Client: A phenylalanine near the tail of my target, a Kindlin_2_N domain-containing protein, sits in a cluster of side chains from my nanobody. What surrounds it?

The target is: MAHLVENGIINDGSWQISILVTDLNIQRHLFVTGTLHIGGLMLRLVDDIDVTRDWSDHALWWPEKRRWLTHTRSTLDQIGITANCNLEFTPQHKLAKFVFFFHTDFFL

The starting nanobody is: QLQLVESGGGLVQAGGSLRLSCTASGSTFLMGWFRQGPGKEREFVAVIFVRRGKTYYVDSVKGRFTISRDNAKNTLYLQMNSLKSEDTAVYYCAAITADNLDVAYWGKGTRVTVSS

Predicted structure:
Amino acid sequence: MAHLVENGIINDGSWQISILVTDLNIQRHLFVTGTLHIGGLMLRLVDDIDVTRDWSDHALWWPEKRRWLTHTRSTLDQIGITANCNLEFTPQHKLAKFVFFFHTDFFL
Amino acid sequence: QLQLVESGGGLVQAGGSLRLSCTASGSTFLMGWFRQGPGKEREFVAVIFVRRGKTYYVDSVKGRFTISRDNAKNTLYLQMNSLKSEDTAVYYCAAITADNLDVAYWGKGTRVTVSS
């Protein structure tokens, strides 16, 4: 049985992250742990969205910190993302396509 | 330890077709095909998300290649039509399991040679 503790963390170490998919103007909520890396988070999000389209020009944006989360092998803990954070999944004009799909850093 | 076994590679004339197969030894979250041409780095070809069946392709193969999966056989396919000499490569099956998104599993590869 899950029991919420301080900072919105459940007893199993998981917590809920909120992500706005800006092109669709929809909010998605995912249960994650701090050891999940950015690449994995994006894969989980794309799997969750019930819309088929090419998301390869999208990246995670952290509005409060005005920061793109482009290092796909960094973990949520390493970046300092917590349950209180609101992230956006949104087009980035300068991002190399396919960064979060099977980029060599993620698969190799 | 997930194991992936590819098959179906071979020699084919330009304009021809081949179907590659990859059988996984267990459940997967994401499966895909990569390829490595002579003197080139390994590159993305296509991916399928197992749960909803969403697919994505590199632009150079769109309209010619189709990725699909037979859930009952735990087998991934790549139907390659209208093959070109630049499609010549070793093709690798890759997969990620739901319990560890940090680790990719790879097959040993199957060779595809497209002659003109």

Consultant: The structures and binding effects here are computed predictions, so experiments might show otherwise. Numbering each chain sequentially, without an antibody scheme, that residue is target F107, a loop residue touched by binder F34, A94, I96, A104 and W106. The site also includes a target helix carrying G40, L43, R44, V46 and D47, the loops on either side, and a helical stretch bearing F101 and F102.

Client: Tell me whether F49Y, at the start of the binder's CDR2 loop, leaves binding better or worse.

Consultant: Worse, by prediction. Binder F49 rests against L43, V46 and D47 of the target helix, and with tyrosine the binder cannot be placed reliably. The added hydroxyl may be costly to bury on this largely nonpolar patch.

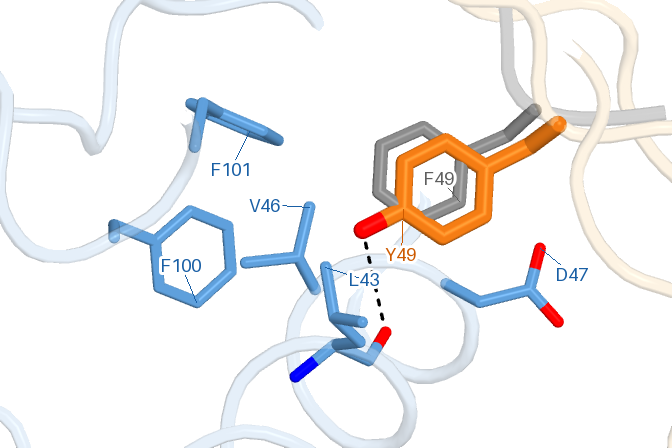
Binder change F49Y, with the old side chain gray, the new one orange, and target L43, V46, D47, F100 and F101 blue. Only one of the repeated predictions is pictured each time, with dashes for its possible hydrogen bonds; the text goes by what most predictions agree on, which may be fewer bonds.

Client: Is the effect of F29H, in CDR1, on affinity positive, negative or null?

Consultant: Negative, as modelled. Binder F29 lies against target L43 and D47, while the variant has no dependable bound arrangement. A smaller, more polar ring probably covers the leucine less well.

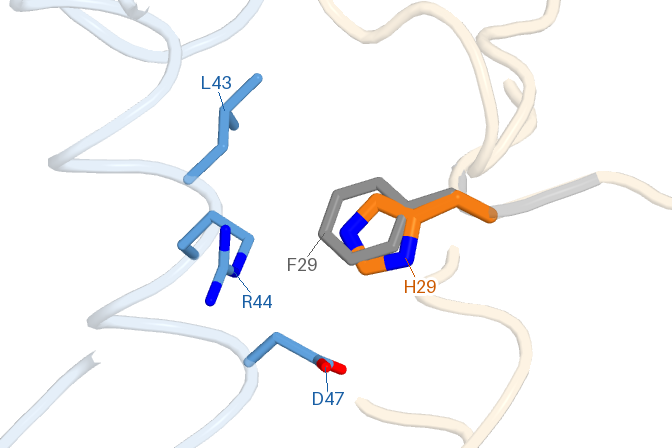
F29H laid onto the earlier design's pose, beside target L43, R44 and D47.

Client: Would Y56L, just past CDR2, be a step backward?

Consultant: Yes, predicted binding worsens. Binder Y56 touches target V46 and D54 and hydrogen-bonds to the backbone of R53. Where leucine would sit is uncertain, but it offers neither a flat ring nor a hydroxyl, and either could matter. The starting design stays.

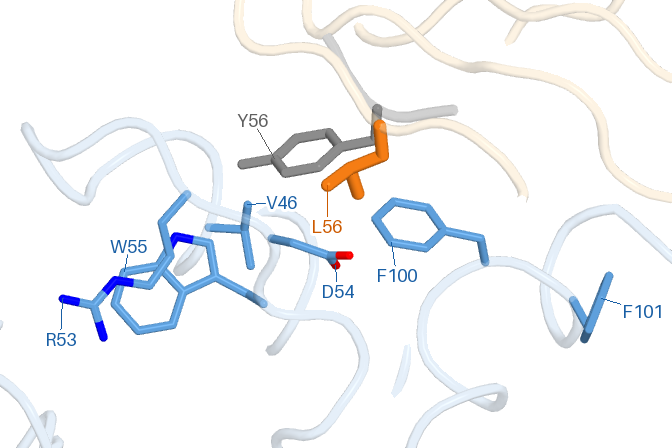
Y56L among target V46, R53, D54, W55 and F101.

Client: Tell me whether K54R, in CDR2, leaves the nanobody binding the target better or worse than the starting design.

Consultant: Better in the predictions, so it is carried forward. The lysine hydrogen-bonds to the backbone of target V46 and I49. Arginine instead lies along target D50, V51 and T52, forming a salt bridge with D50 and hydrogen bonds to T52 and the D50 backbone. Its broad, charged tip seems to suit this loop. The gain comes even though binder Y56 loses its contacts with target R53 and D54, and binder K62 its salt bridge to target D54.

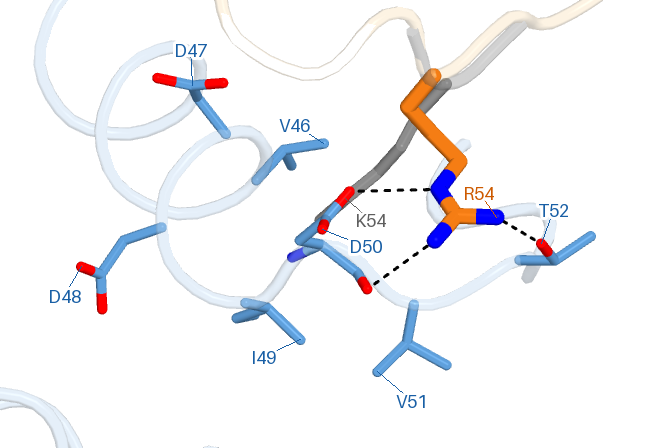
K54R beside the target stretch from V46 to T52.

Client: Is L101V, in CDR3, positive, negative or null for affinity?

Consultant: Positive, as computed, and it joins K54R in the best design so far. Leucine touches target L36, G40 and R44, whereas valine keeps only G40 and R44. Glycine lets a partner approach the helix closely, so the shorter side chain may fit more comfortably, though the contacts alone don't explain the gain.

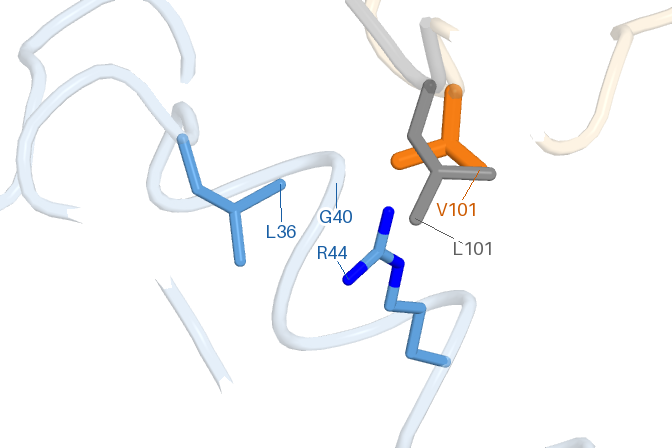
L101V with target L36, G40 and R44.

Client: Would A94D, at the base of CDR3, set the binder back?

Consultant: Yes, binding is expected to weaken. In the best design so far, binder A94 has no persistent target contact, and aspartate gains none. Elsewhere, binder R51 loses its salt bridge to target D47, and binder R52 its hydrogen bond to the target D48 backbone. A charge in a probably sheltered spot may disturb the binder indirectly.

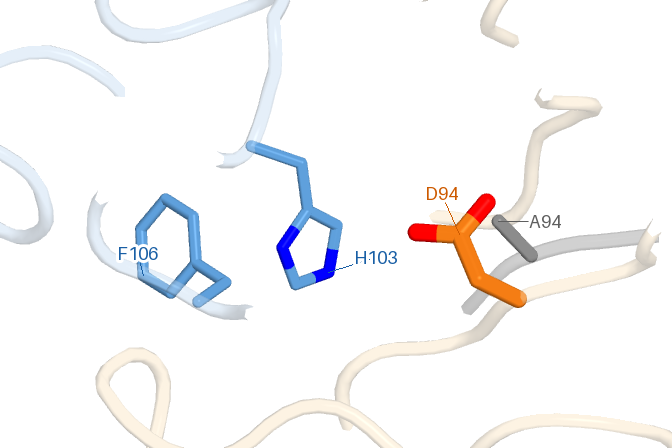
A94D with target H103 and F106.

Client: Tell me whether V101N binds better or worse than the best design so far.

Consultant: Neither; predicted binding looks about equal. Asparagine gives up valine's contacts with target G40 and R44 and hydrogen-bonds to target T35. Binder N100 and the backbone of binder D99 gain hydrogen bonds to target R44, and N100 also touches target T33. The new contacts apparently offset the lost packing. Valine stays.

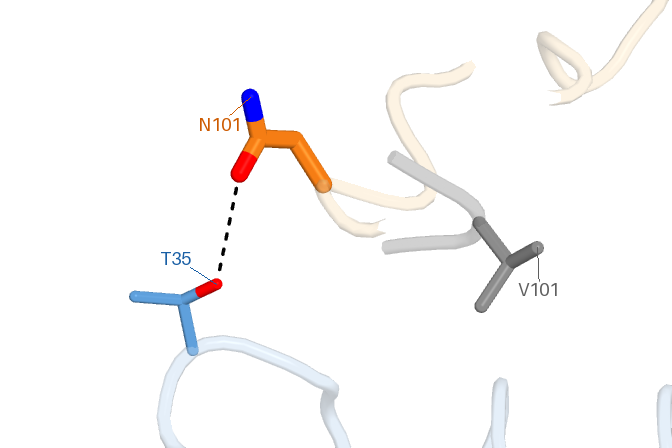
V101N near target T35, with the old binder laid onto the new pose.

Client: What is the effect of Y56N on affinity: positive, negative or null?

Consultant: Strongly negative, by prediction. Binder Y56 now nestles against target V46, W55 and F101 and hydrogen-bonds to the target V51 backbone. The variant has no trustworthy placement. Asparagine can form hydrogen bonds, but is probably too short and polar to replace a ring among these hydrophobic neighbours.

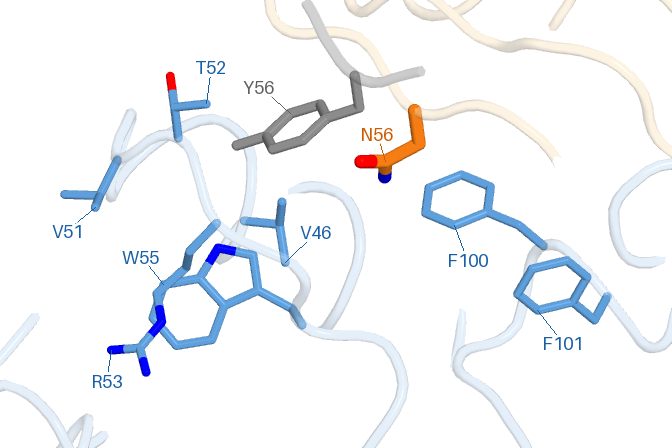
Y56N among target V46, V51, W55 and F101.

Client: Would Y56P be a step backward?

Consultant: Yes, modelled binding worsens greatly, and how the variant docks is unclear. Proline is unlikely to reproduce tyrosine's contacts with target V46, W55 and F101, and has no hydroxyl for the V51 backbone. It may also distort the binder's own strand.

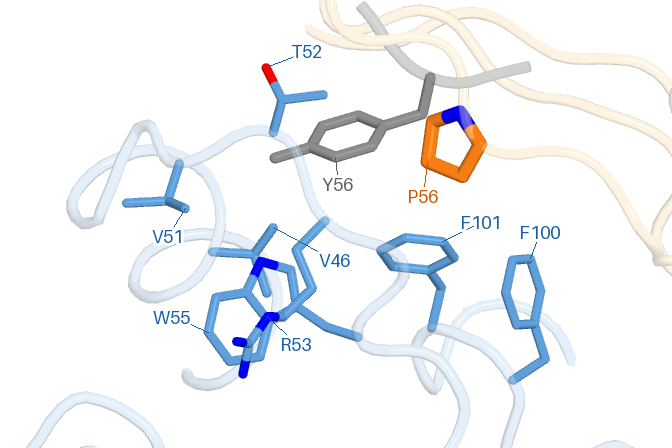
Y56P among target V46, V51, W55 and F101.

Client: Tell me whether V101H holds the target better or worse than the best design so far.

Consultant: Worse, as predicted for this variant. Valine's contacts with target G40 and R44 disappear, and histidine finds no lasting partner. Unlike asparagine, it brings no compensating contacts nearby, which may explain their different outcomes.

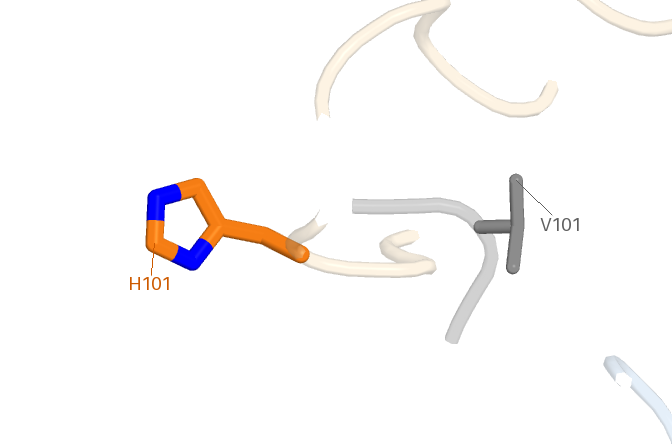
V101H, with the old binder laid onto the new pose and no target residue close enough to draw.

Client: Is the effect of D102N, in CDR3, positive, negative or null?

Consultant: Positive for predicted affinity, so it is kept alongside K54R and L101V. Both side chains touch target L36 and H37, and both residues hydrogen-bond to the H37 backbone. Asparagine adds a hydrogen bond to the target T35 backbone. Its amide can donate to a backbone carbonyl, which charged aspartate cannot, and that plausibly explains the gain.

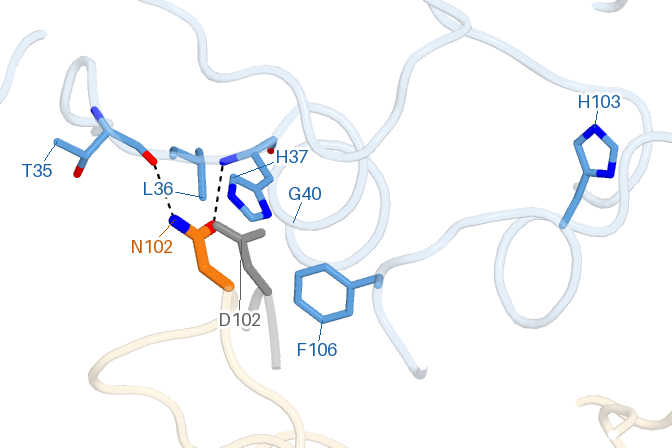
D102N with target T35, L36, H37 and G40.

Client: Would R52T, in CDR2, be a step backward for this binder?

Consultant: No, more like standing still in the predictions. Threonine still touches target D50, but loses arginine's salt bridge there and its hydrogen bonds to the target D47 and D48 backbone. Binder F49 also loses touch with target F101. In possible compensation, binder R51 gains a hydrogen bond to the target D47 backbone, and binder K62 a salt bridge with target D54. Arginine stays.

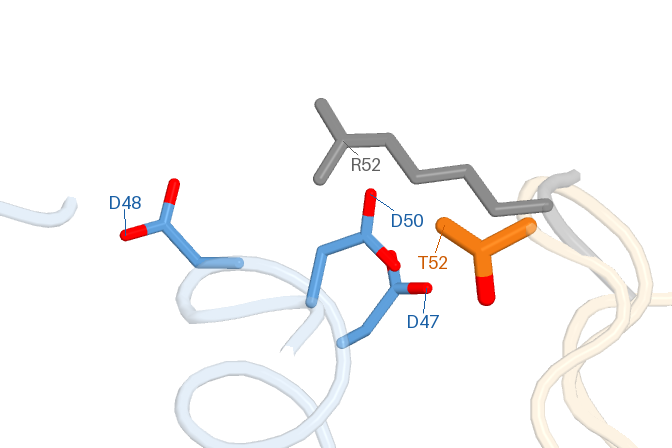
R52T beside target D47, D48 and D50.

Client: Tell me whether N102V leaves binding better or worse.

Consultant: Far worse, as computed. Valine still touches target H37, but loses target L36 and the hydrogen bonds to the T35 and H37 backbone. Binder V101 also parts from target R44. A nonpolar side chain seems poorly suited to this stretch of backbone.

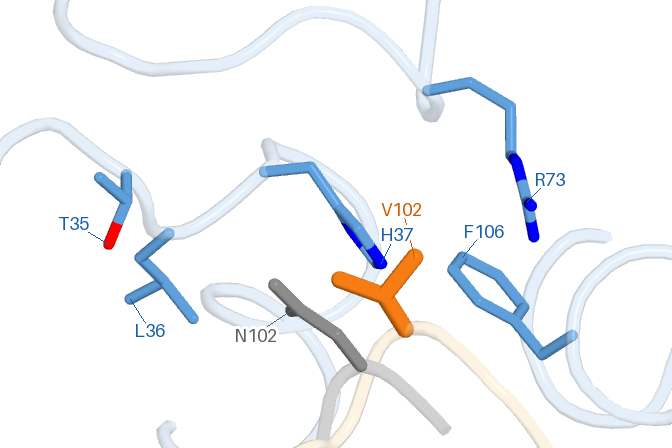
N102V with target T35, L36, H37, R73 and F106.

Client: And is N102H positive, negative or null?

Consultant: Strongly negative for modelled affinity. Histidine keeps the contacts with target L36 and H37 and the T35 backbone bond, but loses the H37 backbone bond. Again binder V101 loses target R44. Reaching T35 is evidently not enough, and asparagine's shape may allow both bonds without displacing its neighbour.

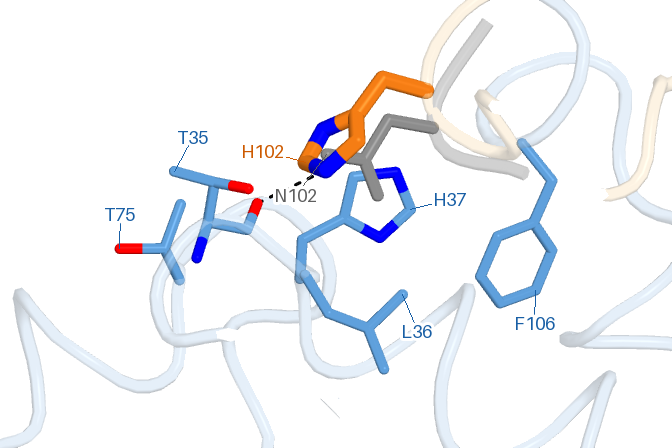
N102H with target T35, L36, H37, T75 and F106.

Client: Would F49K set the design back?

Consultant: Yes, expected binding falls sharply. Binder F49 now covers target L43, V46, D47 and F101, and lysine yields no reliable complex. Although D47 offers an opposite charge, trading a ring for a flexible, charged chain probably sacrifices too much hydrophobic packing.

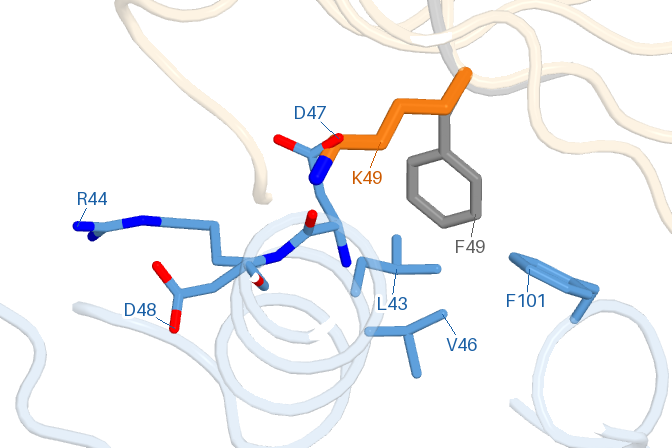
F49K laid onto the earlier design's pose, near target L43, V46, D47 and F101.

Client: With N100Y, in CDR3, does the nanobody bind better or worse than the best design so far?

Consultant: Worse, the predictions say. Neither residue holds a steady contact with the target. Binder V47 gains target F102, while binder F44 loses target F101 and binder V101 loses target R44. That suggests an indirect shift, though the contacts give no clear cause.

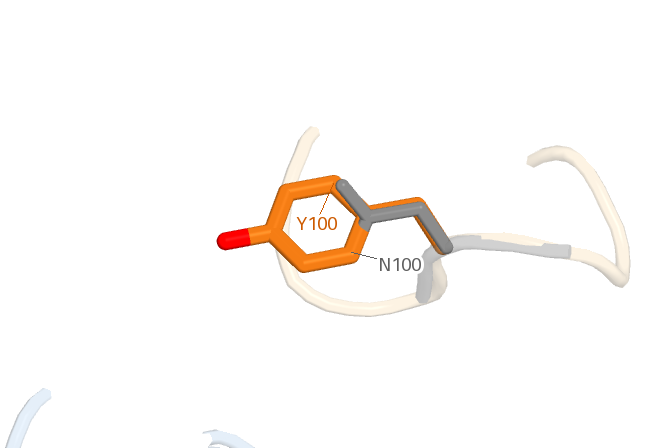
N100Y, with no target residue close enough to draw.

Client: Is the effect of F49H on affinity positive, negative or null?

Consultant: Strongly negative, as modelled. Phenylalanine's fit against target L43, V46, D47 and F101 gives way to an uncertain binding mode. Taken with tyrosine and lysine, this suggests that the patch needs a nonpolar side chain, and that a ring alone is insufficient.

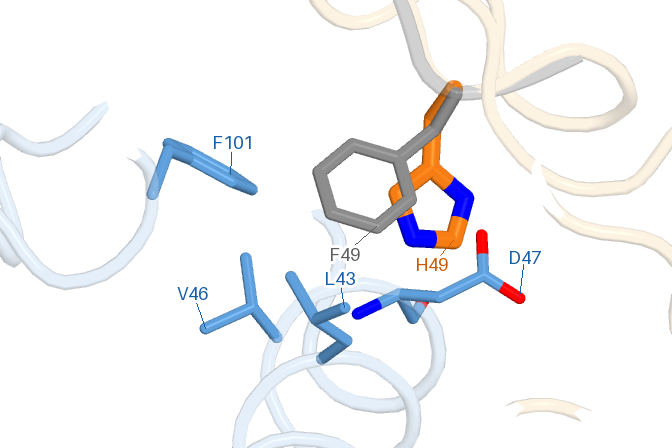
F49H with target L43, V46, D47 and F101.

Client: Which design comes out best overall?

Consultant: The one carrying K54R, L101V and D102N. It is predicted to bind far better than the start, with moderate confidence in the modelled interface.

Its sequence is: QLQLVESGGGLVQAGGSLRLSCTASGSTFLMGWFRQGPGKEREFVAVIFVRRGRTYYVDSVKGRFTISRDNAKNTLYLQMNSLKSEDTAVYYCAAITADNVNVAYWGKGTRVTVSS

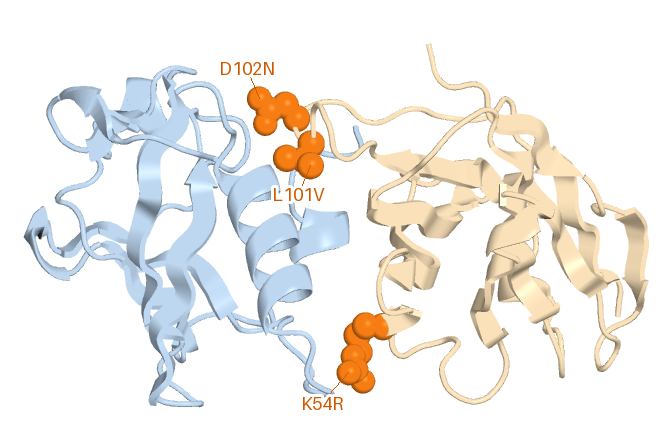
The whole final complex, with the target pale blue, the binder pale orange and the side chains that differ from the start as orange spheres.

Client: So what does this target want from a binder?

Consultant: The predictions favor aromatic cover for the target helix around L43 and V46, supplied by binder F29, F49 and Y56. For the flanking loops they favor well-placed hydrogen-bond donors: binder R54 at target D50 and T52, and binder N102 at the backbone of target T35 and H37. Binder F34, A94, I96, A104 and W106 still surround target F107, though of these only A94 is varied.

Binder position 101 does well with compact valine against target G40 and R44, and asparagine does about as well through different contacts. Binder position 52 likewise accepts threonine in place of arginine.

The predictions argue against added polarity at binder positions 29 and 49, losing the tyrosine at 56, aspartate at 94, tyrosine at 100 and histidine at 101. The largest computed penalties come from lysine or histidine at 49, asparagine or proline at 56, and valine or histidine at 102.